Target, a serine O-acetyltransferase from Bacteroidota (possibly a single domain): MCYPIDKYFIIDIHTKLGKGVQLAHPYSTILNAESIGENLYVNHLVTVGEKNGKKPRLGDNVQLHAGCMIIGGITIGSNVEIGAGAVVVKDVPNNAIVVGNPSRVIAYKS

Starting design, a 70-residue minibinder: EDPMDRWQLIIPLYPGDSFSMDLDYEAAILTLVFSDGSTKVIRFIDRDTAIERVRDADGEAEHTLRRLPQ

Structure prediction before any mutation:
Amino acid sequence: MCYPIDKYFIIDIHTKLGKGVQLAHPYSTILNAESIGENLYVNHLVTVGEKNGKKPRLGDNVQLHAGCMIIGGITIGSNVEIGAGAVVVKDVPNNAIVVGNPSRVIAYKS
Amino acid sequence: EDPMDRWQLIIPLYPGDSFSMDLDYEAAILTLVFSDGSTKVIRFIDRDTAIERVRDADGEAEHTLRRLPQ
Repeated sequence: MCYPIDKYFIIDIHTKLGKGVQLAHPYSTILNAESIGENLYVNHLVTVGEKNGKKPRLGDNVQLHAGCMIIGGITIGSNVEIGAGAVVVKDVPNNAIVVGNPSRVIAYKS
Repeated sequence: EDPMDRWQLIIPLYPGDSFSMDLDYEAAILTLVFSDGSTKVIRFIDRDTAIERVRDADGEAEHTLRRLPQ
């Protein structure tokens, strides 16, 4: 039996991307942002998407772990880590580590 | 006229595929470099047409990508 290809990565090409993007088995990951800075790291099942016609803006050195969602016209700072499964609908300051639904900052990177 | 305008790319993946990605807006070129060293380079010609060149250990192939007609 031959399995069909059922894993896809989706990007809205109008997303402004910096250099150094790394995608680790990004199946079912969708990138649709206003801008994303340099050195994005992203896993599978991540949604970066618009809400009410507004798209997220992400800074540099952001890590998006599996299953997290970044939705709407919010700003994610630089050097931010979004934990697996987190649902982020509010701005995130620089250097934050964020988890949960609803998301909250649990630490800051040094 | 921006040849990349409103393109949504759907990139099929085999299990375990990981890649780096670079989007050169001035040249309208998207480059994917997969962990096994293979590459996919997509050059956007206009809003309806792009050229995909794939290179791996077995060789090179080129495909025309099309959007639905307007």

The site lay along two target strands and their adjoining loops. The binder's first strand paired, backbone to backbone, with the stretch around target Phe9 and Ile11, and its second with target Val21 and Leu23. These nonpolar target residues, along with Ile13 and Pro26, also offered a surface for side-chain packing. All structures and binding changes described here were computed, and none was measured experimentally.

Each step mutated the parent, the best binder up to that point.

## Step 1: Leu9Glu

Binder Leu9, in the first strand, paired with the backbone of target Ile11 and rested against Ile13. With glutamate there, the design was predicted to bind far worse. It could not be placed reliably on the target, probably because a charge is costly to bury against isoleucine.

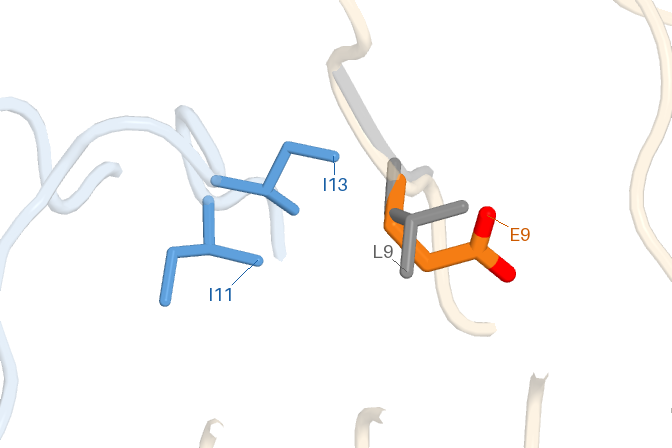
Leu9Glu beside target Ile11 and Ile13, with the old side chain gray, the new one orange and target residues blue. Each close-up shows one of several predicted models, with close polar atoms joined by dashes; some don't hold up in repeat predictions, and the text doesn't count them.

## Step 2: Leu9Met and Phe19Leu

Binder Leu9, beside target Ile13, changed along with second-strand Phe19, which touched target Phe9, Leu23 and Pro26. The pair was computed to be favorable and was carried forward. Both new residues kept the old contacts, while binder Gly16 gained a backbone hydrogen bond to target His25 and binder Pro12 lost touch with target Tyr8. The reshaped nonpolar side chains may have fitted more comfortably, though neither could be credited alone.

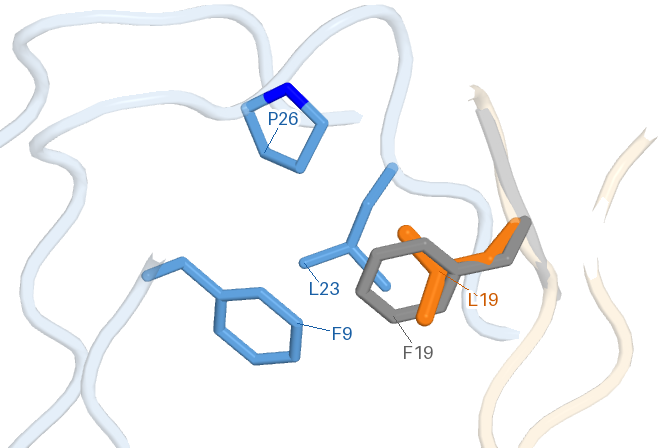
Phe19Leu with target Phe9, Leu23 and Pro26.

## Step 3: Ile10Leu

Binder Ile10, in the first strand, lay against target Tyr8 and Ile10. The leucine variant was predicted to bind worse. It kept only the Tyr8 contact, although binder Tyr25 now brushed target Thr15. Isoleucine branches close to the backbone, which probably suited both the strand and the packing across it.

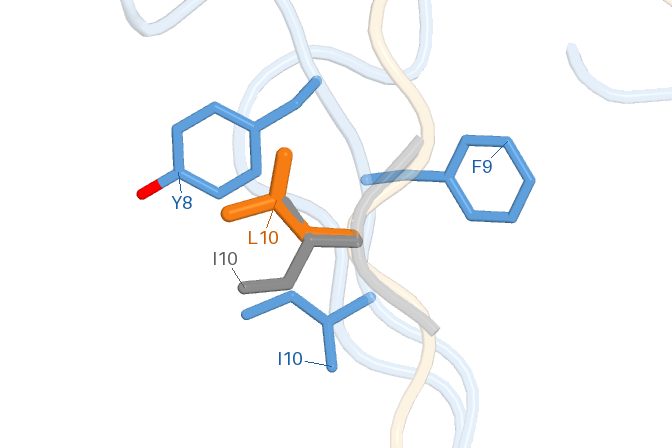
Ile10Leu with target Tyr8, Phe9 and Ile10.

## Step 4: Gln8Tyr and Pro12Val

At opposite ends of the first strand, binder Gln8 touched target Ile10 and binder Pro12 touched target Ile5. Mutating both was computed to be unfavorable. The tyrosine met target His14 and paired with the Ile13 backbone, and the valine paired with target Phe9. However, binder Trp7 and Met9 lost their backbone bonds, suggesting that the strand had shifted into a poorer alignment.

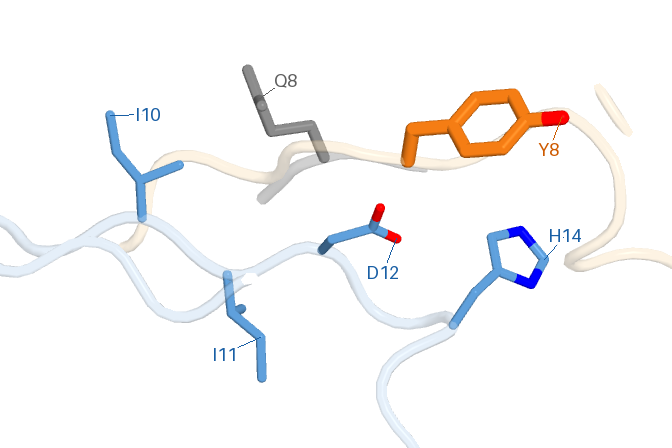
Gln8Tyr with target Ile10, Ile11, Asp12 and His14.

## Step 5: Met21Ile and Tyr25Trp

Binder Met21 reached from the second strand into target Phe9, Ile11, Leu17, Val21 and Leu23. In the following loop, binder Tyr25 hydrogen-bonded to the backbone of target Thr15 and leaned on Lys16. Predicted binding was much worse for the double mutant. Isoleucine no longer reached target Phe9 or Ile11, and tryptophan lay against target His14 and Lys16 without the hydrogen bond. Either loss could have been responsible.

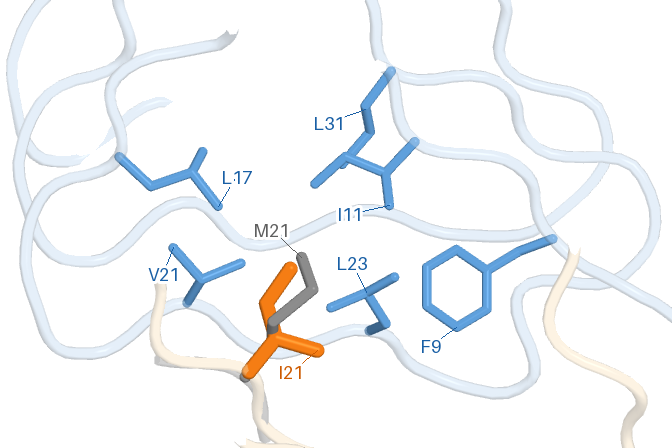
Met21Ile with target Phe9, Ile11, Leu17, Val21, Leu23 and Leu31.

## Step 6: Leu13Ala and Tyr25Phe

Binder Leu13, in the loop after the first strand, nestled among target Lys7, Tyr8, Phe9, Pro26 and Tyr27, while binder Tyr25 bonded to target Thr15. Trimming both was computed to be strongly unfavorable, and no dependable bound arrangement emerged. Alanine removed most of a well-surrounded side chain and phenylalanine removed a hydroxyl, so both packing and hydrogen bonding may have suffered.

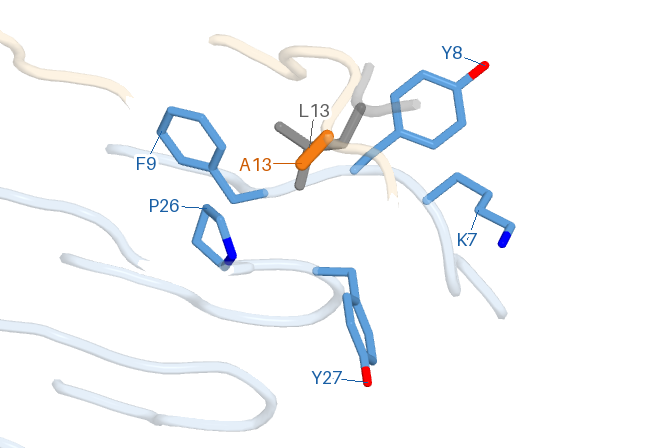
Leu13Ala with target Lys7, Tyr8, Phe9, Pro26 and Tyr27.

## Step 7: Leu19Met

The parent's Leu19 touched target Phe9, Leu23 and Pro26. With methionine in its place, the design was predicted to bind worse. The contacts were unchanged and did not explain the result.

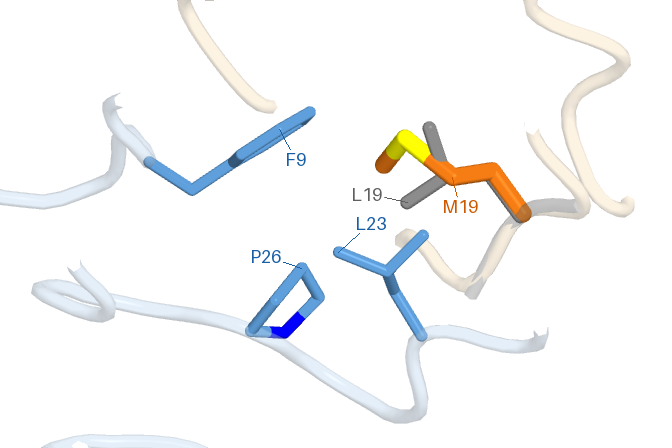
Leu19Met with target Phe9, Leu23 and Pro26.

## Step 8: Leu19Val and Tyr25Phe

Binder Leu19, on that same patch, was shortened, and Tyr25 lost the hydroxyl that bonded to target Thr15. This combination was predicted to bind far worse. Valine missed target Pro26, and phenylalanine kept only its contact with target Lys16. Binder Asp17 also lost its backbone bond to target His25, while binder Ser20 gained a hydrogen bond to target Gln22. The missing hydroxyl was a plausible cause, but its effect was not isolated.

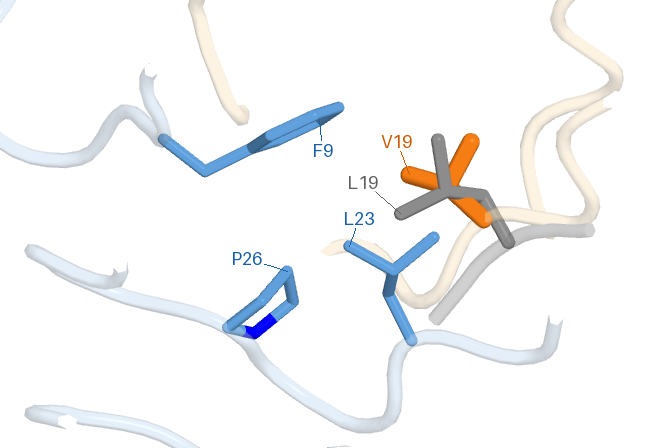
Leu19Val with target Phe9, Leu23 and Pro26.

## Step 9: Gln8Arg and Tyr14Arg

Binder Gln8 rested on target Ile10, whereas binder Tyr14, in a loop, had no lasting target contact. The variant with both arginines was predicted to bind better and became the parent. Arg8 kept the packing and added a salt bridge to target Asp12, while Arg14 still had no regular partner. The new charge pair was the likelier explanation, although a contribution from Arg14 could not be excluded.

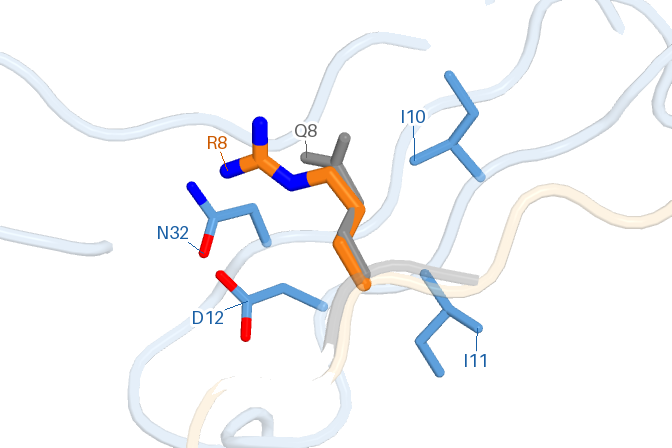
Gln8Arg with target Ile10, Ile11, Asp12 and Asn32.

## Step 10: Leu23Ser

The binder's own Leu23, in the second strand, covered target Ile13 and Leu17. Serine was computed to be unfavorable. It made hydrogen bonds to target Leu17 and Lys19, and binder Asp22 exchanged its salt bridge with target Lys19 for a bond to the Gly20 backbone. These polar contacts apparently did not repay the lost packing and charge pairing.

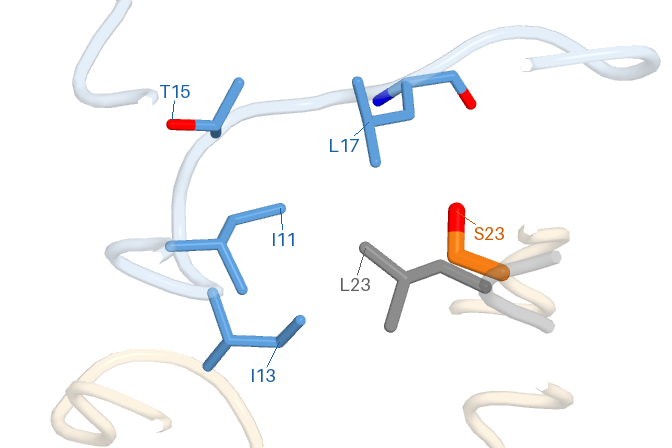
Leu23Ser with target Ile11, Ile13, Thr15 and Leu17.

## Step 11: Arg8Lys and Leu30His

Binder Arg8 engaged target Ile10 and Asp12, and binder Leu30, in the third strand, only grazed target Ile13. Together the mutations were computed to be highly unfavorable, leaving no trustworthy model of the complex. Lysine kept the charge but may have paired less well, or histidine may have disturbed the binder's own fold.

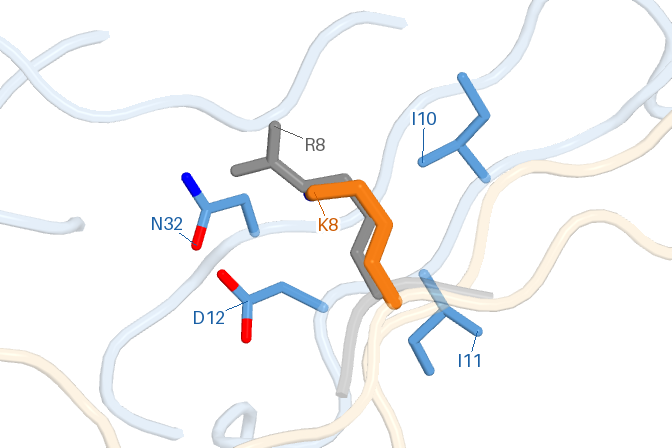
Arg8Lys, overlaid on the parent's pose, with target Ile10, Ile11, Asp12 and Asn32.

## Step 12: Met21Glu and Asp22Glu

Binder Met21 sat among target Phe9, Ile11, Val21 and Leu23, and its neighbor Asp22 formed the salt bridge with target Lys19. The design with two glutamates was predicted to bind much worse, and its position on the target was uncertain. Putting a charge in the nonpolar cluster probably mattered more than lengthening an existing acid.

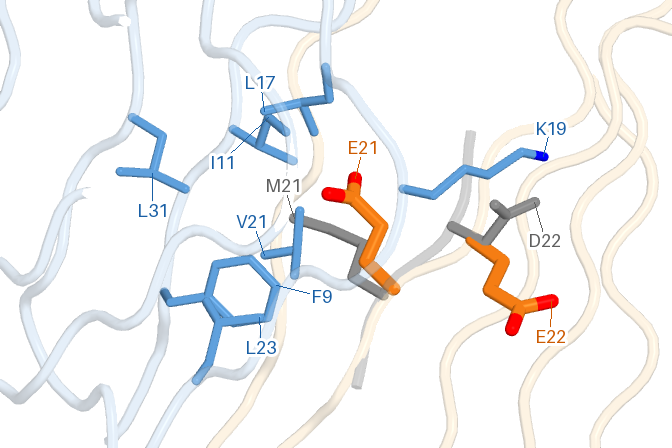
Met21Glu and Asp22Glu, overlaid on the parent's pose, with target Phe9, Ile11, Leu17, Lys19, Val21, Leu23 and Leu31.

## Step 13: Arg6Glu and Leu13Phe

Binder Arg6, in a loop, made only glancing contact with target His14, while binder Leu13 occupied the niche by target Tyr8 and Tyr27. The pair was computed to be strongly unfavorable. Glu6 remained peripheral. Phe13 kept leucine's contacts and added target His25, and binder Pro15 met target Ile5 and Lys7, but binder Asp17 lost its backbone bond to target His25. The larger ring may have displaced the loop, though the charge reversal could also have hurt.

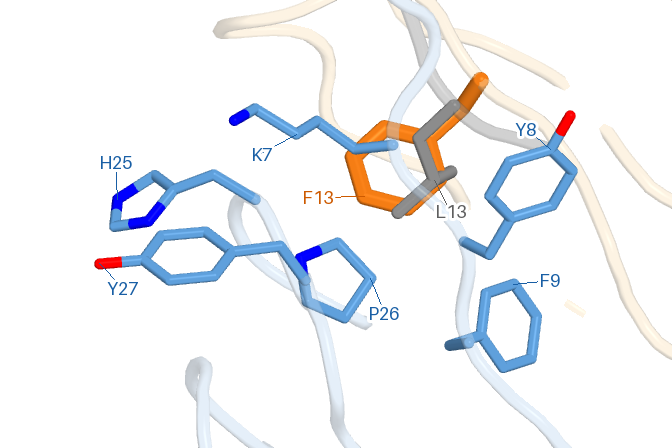
Leu13Phe with target Lys7, Tyr8, Phe9, His25, Pro26 and Tyr27.

## Step 14: Tyr25His

In this parent, Tyr25 hydrogen-bonded to the backbone of target Thr15 and Leu17 and touched Lys16. The histidine variant was predicted to bind better and became the new parent. Binder His25 bonded to the backbone of target Ile13 and Thr15 and rested on His14, while binder Met9 lost side-chain contact with target Ile11. The smaller ring, able to donate and accept hydrogen bonds, probably matched this target loop more closely.

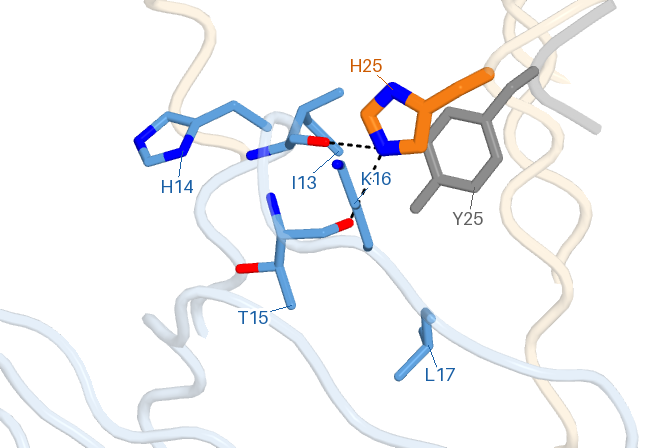
Tyr25His with target Ile13, His14, Thr15, Lys16 and Leu17.

## Step 15: Leu19Ile

Binder Leu19 still touched target Phe9, Leu23 and Pro26. Isoleucine left predicted binding about the same, so the parent was retained. The new residue held on to target Leu23 alone, and binder Ser20 gained a hydrogen bond to target Gln22. Either that bond compensated, or the lost contacts contributed little.

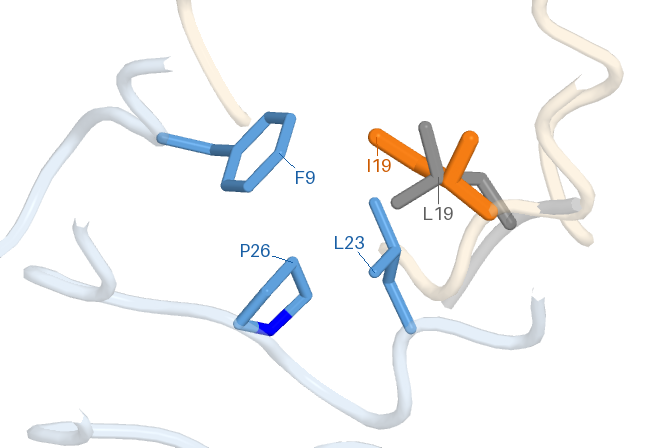
Leu19Ile with target Phe9, Leu23 and Pro26.

## Step 16: Leu13Val and Leu23Val

Binder Leu13 spanned target Lys7, Tyr8, Phe9, Pro26 and Tyr27, and binder Leu23 covered target Ile13 and Leu17. Shortening both was computed to be unfavorable. Val13 lost target Pro26, Val23 lost target Leu17, and binder His25 lost its bond to target Ile13. Although binder Met9 and Leu30 gained some packing, valine seemed too short at one or both positions.

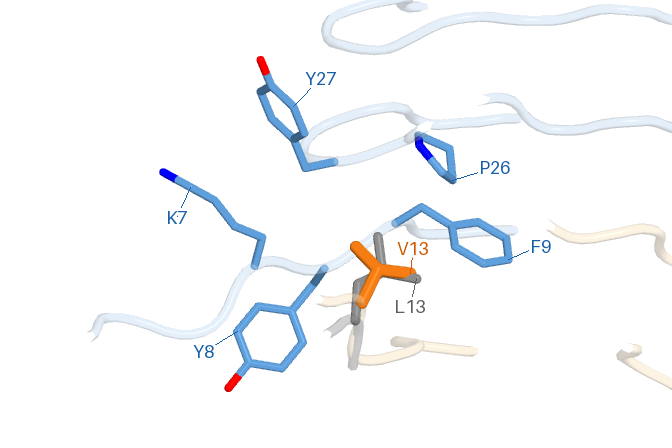
Leu13Val with target Lys7, Tyr8, Phe9, Pro26 and Tyr27.

## The best design

The design from step 14 was the best overall. It carried Gln8Arg, Leu9Met, Tyr14Arg, Phe19Leu and Tyr25His, had a confidently modelled interface, and was predicted to bind far better than the starting design.

Its sequence: EDPMDRWRMIIPLRPGDSLSMDLDHEAAILTLVFSDGSTKVIRFIDRDTAIERVRDADGEAEHTLRRLPQ

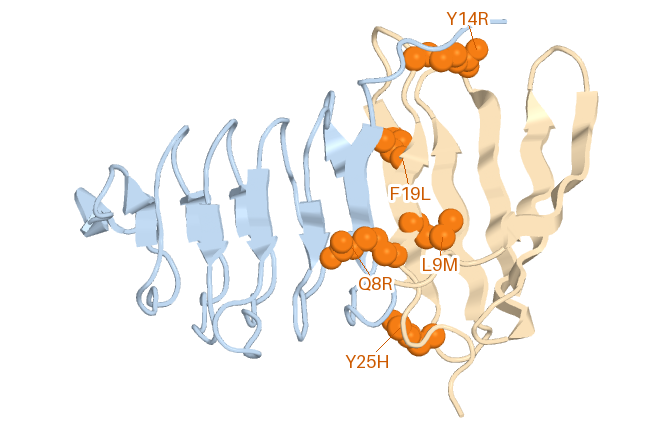
The whole final complex, with the target pale blue, the binder pale orange and side chains that differ from the start as orange spheres.

## What this target wanted

The predictions favored two binder strands paired with the target's backbone and lined with well-fitted nonpolar side chains. On the first, Met9 lay against target Ile13, and Ile10 did better than leucine beside target Tyr8. In the next loop, Leu13 filled the niche by target Tyr27, and smaller or larger replacements fared worse, though always alongside another mutation. The second strand favored leucine or isoleucine at position 19, the long Met21 reaching toward target Phe9 and Ile11, and Leu23 over target Ile13 and Leu17.

Around this core, the favored polar residues had specific partners: binder Arg8 with target Asp12, binder Asp22 with target Lys19, and binder His25 with the backbone of target Ile13 and Thr15.

The predictions argued against acids at binder positions 9 and 21, serine at 23, and rings at 25 that made no hydrogen bond, although the evidence against those at 21 and 25 came from paired mutations. Variants that gained contacts while breaking the existing backbone pairing were also predicted to bind worse.